A leucine sits on a helix of the target, an EthD domain-containing protein, offering a greasy foothold among polar and charged neighbours. Our binder is a 91-residue helical miniprotein that lies across this helix and reaches a nearby loop. All structures and outcomes here come from computation, and none has been measured.

The target: MSRPLGLPSLTGRGGTHGPPATLDHHAGNDTQQAHDAFLRIATNRRERTMIKVSILYPYREGGRFDVDYYCGTHMPLAAKLFGAALKGWSVDIGINAGPPGSPPPFVAAGHFLFDTADAFYEVFKPASDTLLADIPNYTDGGNGKILISEVKVTV

The starting binder: NEEIKQSIFEIKEAIEVLEVVKKEGKKEEEDNFFVQYSNLIHRLDKDIYKQIKKLVDEYEKPDVSKEEKKEIIDKAIKLLKKLLKELEKEQ

The two are predicted to dock like this:
Amino acid sequence: MSRPLGLPSLTGRGGTHGPPATLDHHAGNDTQQAHDAFLRIATNRRERTMIKVSILYPYREGGRFDVDYYCGTHMPLAAKLFGAALKGWSVDIGINAGPPGSPPPFVAAGHFLFDTADAFYEVFKPASDTLLADIPNYTDGGNGKILISEVKVTV
Amino acid sequence: NEEIKQSIFEIKEAIEVLEVVKKEGKKEEEDNFFVQYSNLIHRLDKDIYKQIKKLVDEYEKPDVSKEEKKEIIDKAIKLLKKLLKELEKEQ
């Protein structure tokens, strides 16, 4: 029986000065293996900090932003082109800023989730011609601002 | 107008980023250039966009020397300066 492979782990450091890896006895071996497996899972979770790429479209008075096209065509096109590297996506539509009735600072935000920034870059560059050419189909001109973030906490 | 002024500012910023990449060559700055500026360049001039993307592809090849990388960056800067001059005429 093979447990799911060892995740990247700090347990190597915690165990390097203990007894040899062959472990001294079966009962102690089982306990040490359980602790090591737990540390690998916990360490692996932290080492898998995701990357979020956000395209934030500033609000423009009188500007066009076609929400139905963005949500129903552009973002699915991006997801198709990014393929398995893309771990999730979402769209936010701005409601307000703070003062009631004021326009939002961003009319929309598209978000893409990746394992690493390199994973994003590797699929973005070959997709860029198609995705950038599609932009006029849903907006009439503002540059989206691009925020690349580490996702530190998800609940 | 304000959109042209903002585009001028951002193209100047893009040139400054390439000058840093030329001098220091940090990988994060190399990848970030295309991610951050390709949309603006594409919107402003599709032919310059295509030339920039080709230069990025050349830069990323595994057999490119440091001297060749600097030459590629100089070509990209020249293209962005050409774009900048076109924008400044419309200002």

That leucine is the target's L132. Residues numbered above 100 always belong to the target, and every replacement is in the binder. Each variant is built on the incumbent, the best design so far, and compared with it.

Would E10L be expected to raise or lower binding? Lower it sharply, most likely. E10, on the binder's first helix, hydrogen-bonds to N143 in the target's loop. Leucine cannot make that bond, which may be why no reliable complex emerges.

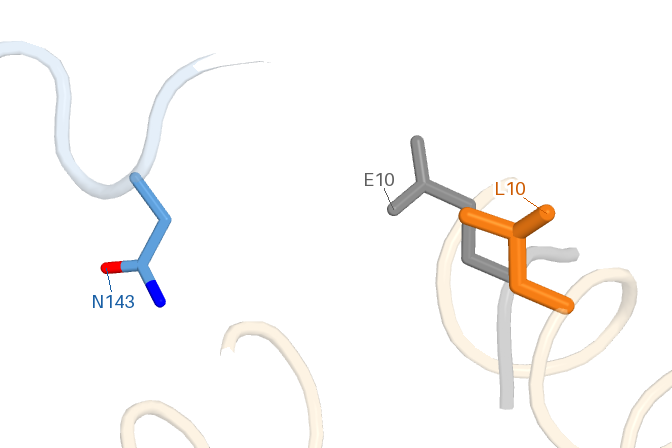
E10L beside the target's N143, with the old side chain in gray, the new one in orange and target residues in blue. Each close-up shows one of several predicted models, with close polar atoms joined by dashes; the text counts only contacts that most of the models share.

Is predicted binding gained or reduced with Y49Q? Greatly reduced. From the third helix, Y49 hydrogen-bonds to S128 and D129 while resting against L132. Glutamine has polar groups but no ring, so it probably cannot do both jobs, and the binder's placement becomes uncertain.

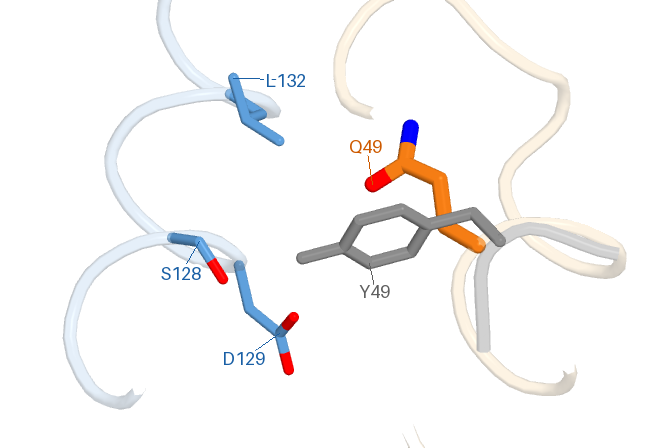
Y49Q laid onto the earlier design's pose, near the target's S128, D129 and L132.

Do E10N, F34L and S38T together make a gain-of-affinity variant? No, predicted affinity plunges. On the second helix, F34 nestles among Y121, F124, K125 and S128, while S38 grazes F124 and L132. Losing the ring could be costly, as could shortening E10, but without a dependable pose the blame cannot be divided.

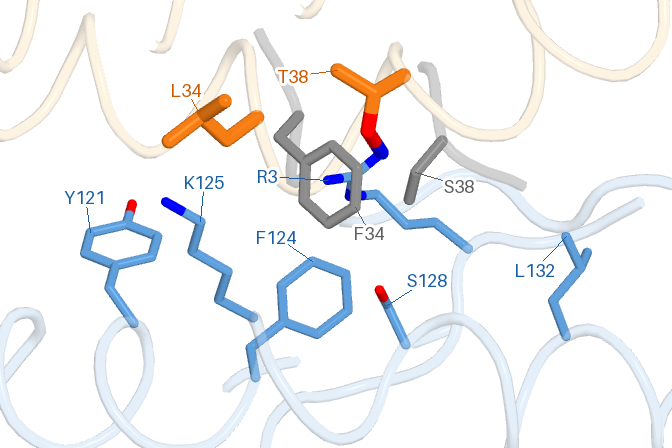
F34L and S38T among the target's Y121, F124, K125, S128 and L132.

Is S38V alone tolerated without loss of affinity? No, the modelled loss is severe, and no convincing pose remains. Serine's faint contacts with F124 and L132 don't explain this, though branched valine may be an awkward fit there.

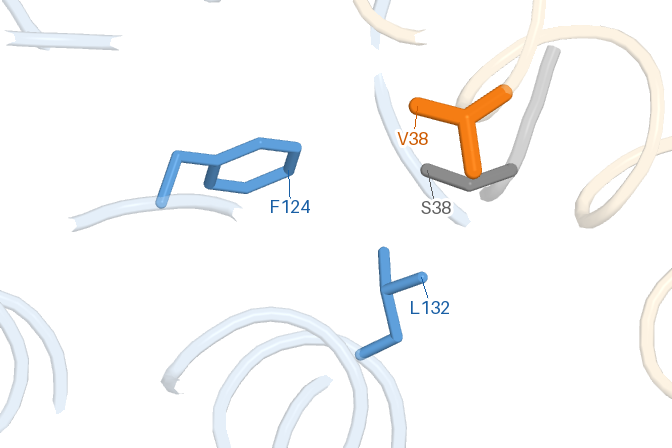
S38V next to the target's F124 and L132.

Could V35A, Y49R and E60P together weaken the interaction? Yes, they likely weaken it drastically, leaving no trustworthy complex. Alanine offers less than V35 to the hydrophobic F120, Y121 and I146, and arginine removes the Y49 ring. Proline tends to disrupt helices and cannot reproduce E60's bonds to Y121 and K125. Any of these could contribute.

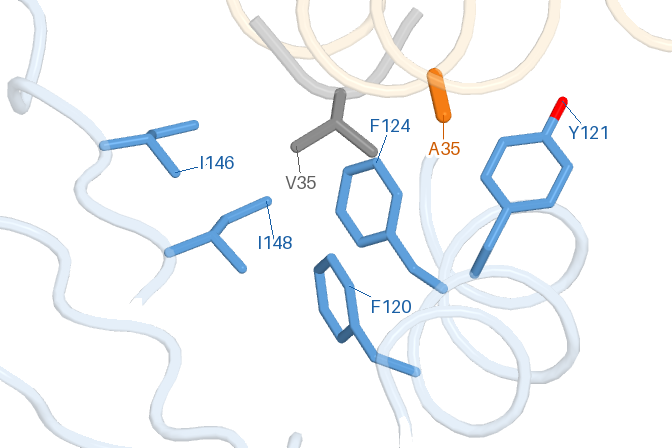
V35A laid onto the earlier design's pose, facing the target's F120, Y121, F124, I146 and I148.

Would E60D be expected to raise or lower binding? Neither; it would likely stay about the same. The shorter acid keeps the hydrogen bond and packing with Y121 and the salt bridge to K125, although the pose shifts and the binder's V35 loses Y121. The starting design remains the incumbent.

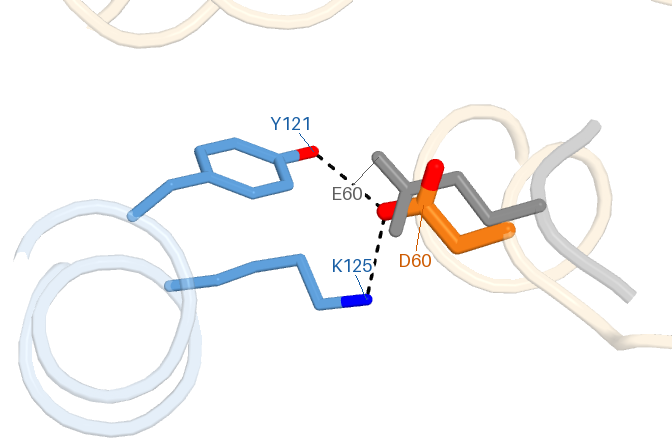
E60D with the target's Y121 and K125.

Is binding gained or reduced with L40V? Gained, in the prediction. L40 on the second helix leans on N143, whereas valine only brushes it, so the contacts offer no clear reason. This variant becomes the incumbent.

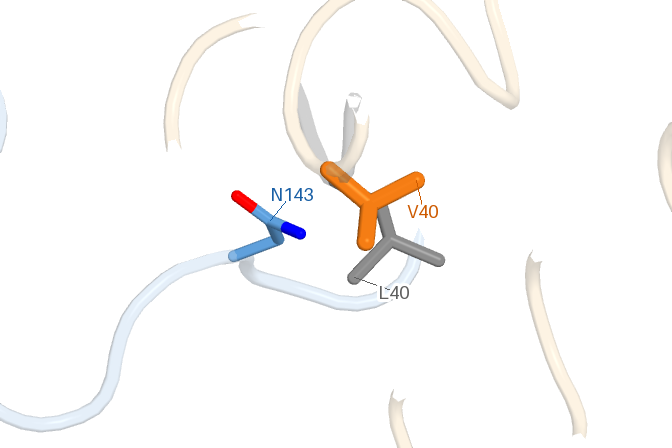
L40V beside the target's N143.

Is V40I a gain-of-affinity replacement? No, computed affinity is essentially unchanged. Isoleucine restores packing against N143, and the binder's R43 regains a hydrogen bond to it that the starting design had. Extra contact evidently need not help, and V40 stays.

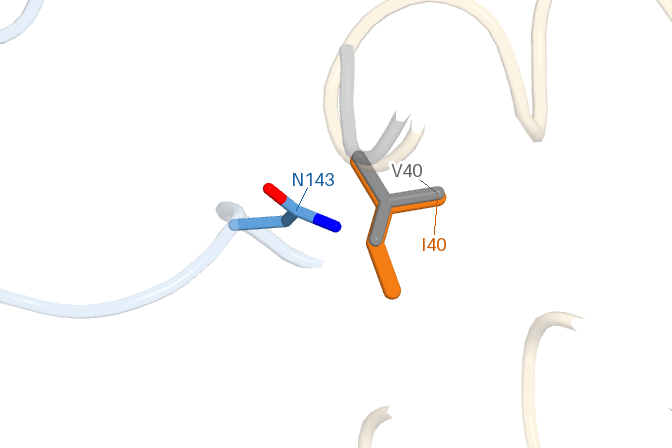
V40I beside the target's N143.

Are S7D, H42F and R43K tolerated together without loss of affinity? Yes, and predicted affinity even improves. S7 had no lasting contact and R43 lay against G142; now D7 and K43 both hydrogen-bond to N143. The binder's E10 also bonds to and packs against N143, while its N39 lets go. F42 covers L132 and A133 as histidine did, but with a more hydrophobic ring. Either the polar network or the ring could be responsible, and all three replacements are carried forward.

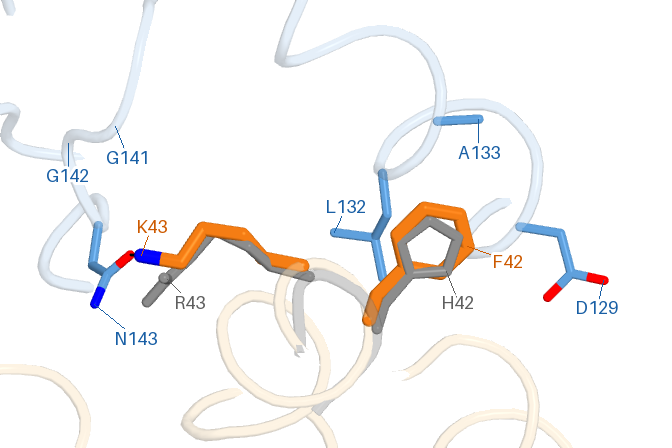
H42F and R43K near the target's L132, A133, G142 and N143.

Could F34N weaken the interaction? Yes, it likely weakens it severely, and the binder finds no settled position. Small, polar asparagine seems a poor substitute for a ring that spans Y121, F124, K125 and S128.

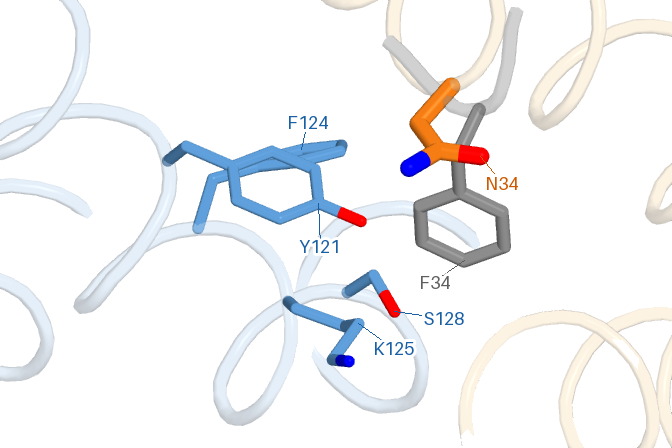
F34N laid onto the earlier design's pose, among the target's Y121, F124, K125 and S128.

Would N39Y be expected to raise or lower binding? Raise it, most likely. N39, on the second helix, only skims L132, N143 and G144. Tyrosine settles against L132 and I135, and covering this hydrophobic surface plausibly explains the gain. The binder's V56 also picks up K125, while V40 loses its contact with N143. Y39 joins the incumbent.

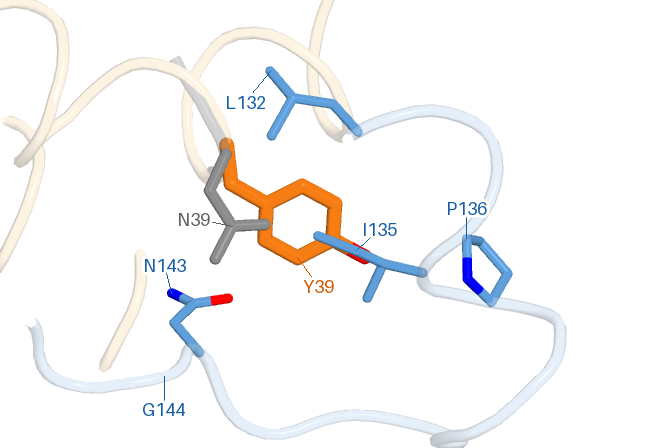
N39Y with the target's L132, I135, P136, N143 and G144.

Is predicted binding gained or reduced with N32W? Reduced. N32, early in the second helix, hardly reaches Y121 and I148, whereas tryptophan presses against A117, F120 and I148. But the pose shifts, and although the binder's Y39 and E60 gain contacts, D7 and E10 lose their hold on N143. The bulky ring appears to cost more at the loop than it earns locally.

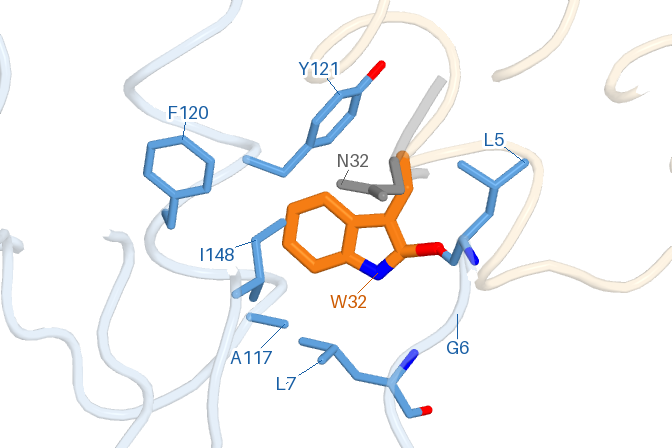
N32W near the target's A117, F120, Y121 and I148.

Is K43E a gain-of-affinity replacement? No, it reduces modelled affinity. Lysine's hydrogen bond to N143 disappears, and glutamate finds no stable partner. The binder's D7 and E10 also release N143, while Y39 gains contact with the loop. Perhaps another acid unsettles a cluster that lysine's positive charge had balanced.

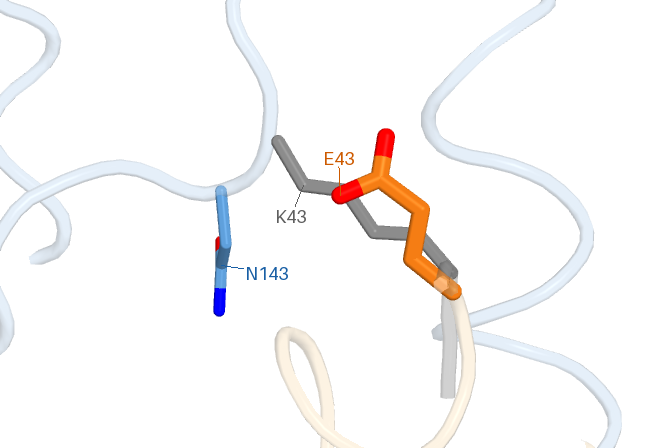
K43E beside the target's N143.

Is K23A tolerated without loss of affinity? Yes, with predicted affinity about the same. Neither lysine nor alanine at this first-helix position makes sustained contact with the target. The incumbent stays.

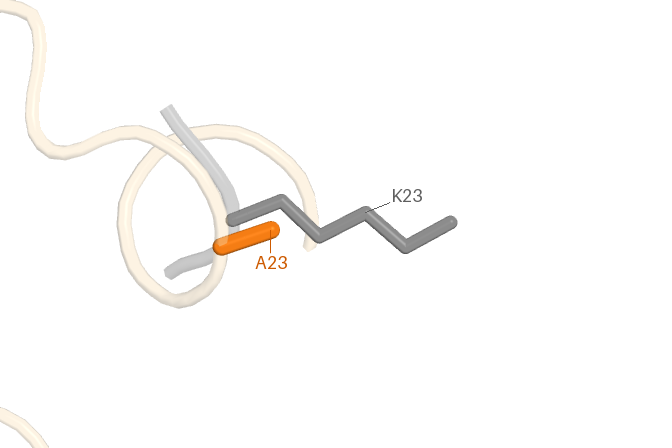
K23A, with no target residue close enough to draw.

Could G25K, K27Q and K43R together weaken the interaction? Yes, they likely do. Position 25, in a binder loop, stays clear of the target, but Q27 gives up lysine's salt bridge to D118. R43 merely grazes G142 and N143, and D7 loses its hydrogen bond too. New contacts from the binder's F34, Y39 and V40 apparently don't compensate, though no single replacement can be blamed.

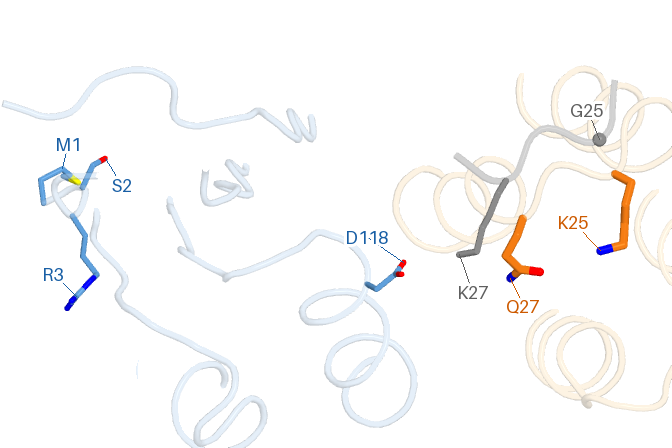
K27Q and G25K near the target's D118 and its N-terminal M1, S2 and R3.

Would G25A, S38A and F42L together be expected to raise or lower binding? Lower it steeply, most likely, with no credible pose. The variant alters a loop glycine away from the target, removes the serine hydroxyl near F124, and takes the ring off L132 and A133. Their separate effects are unknown.

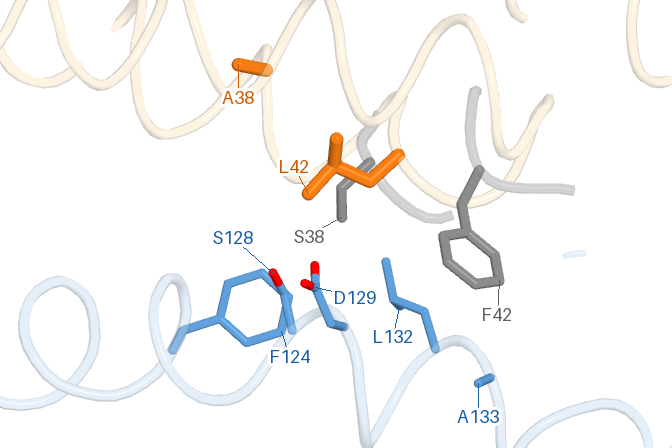
F42L and S38A laid onto the earlier design's pose, near the target's F124, L132 and A133.

Is predicted binding gained or reduced with K53F? Heavily reduced. From the third helix, K53 hydrogen-bonds to S128 and the backbone of K125 and forms a salt bridge with D129. Phenylalanine retains only the packing against K125, the pose shifts, and the binder's K27 parts from D118. This spot seems to need lysine's charged tip.

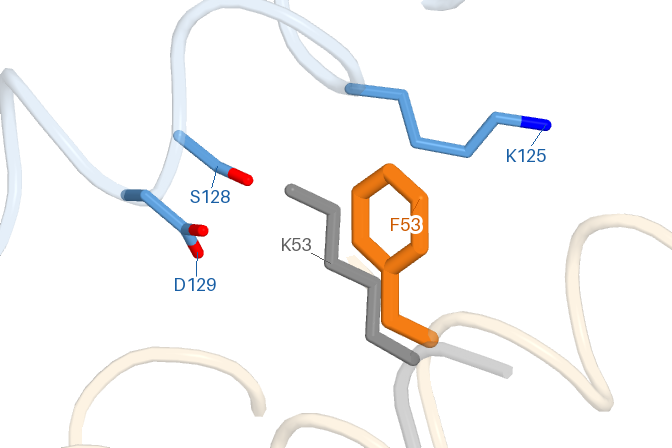
K53F with the target's K125, S128 and D129.

The best design overall carries S7D, N39Y, L40V, H42F and R43K. It is predicted to bind far better than the start, through a confidently modelled interface.

Its sequence: NEEIKQDIFEIKEAIEVLEVVKKEGKKEEEDNFFVQYSYVIFKLDKDIYKQIKKLVDEYEKPDVSKEEKKEIIDKAIKLLKKLLKELEKEQ

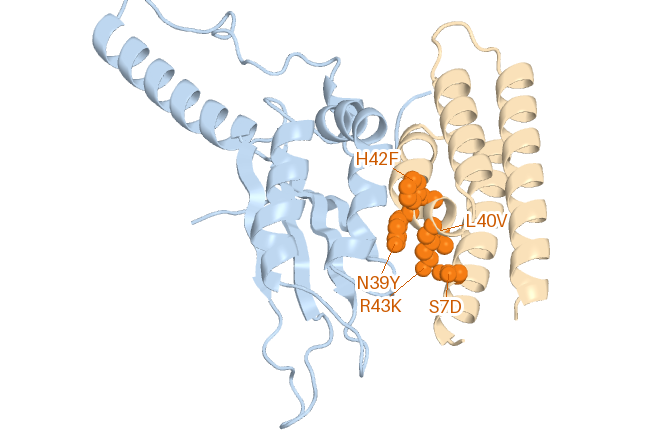
The final complex, with the target in pale blue, the binder in pale orange and side chains that differ from the start as orange spheres.

So what does this target want? The predictions favor aromatic rings along its helical face: the binder's F34 against F124 and K125, Y39 over L132 and I135, and Y49 touching L132 while bonding to S128 and D129. F42 and V35 add hydrophobic cover, though neither was tested alone.

Around that core, they favor matched polar partners. The binder's D7, E10 and K43 surround N143, K53 pairs with D129, and an acid of either length at position 60 meets K125. Further salt bridges join the binder's E3, K27 and D57 to the target's R60, D118 and K125, respectively. Position 38 is safest left as serine, and position 40 does well with valine or isoleucine.

The predictions argue against trading the rings at 34 or 49 for polar amides, making 10 or 53 hydrophobic, or putting an acid at 43. They also discourage tryptophan at 32, where extra packing comes with a looser grip on the target's loop.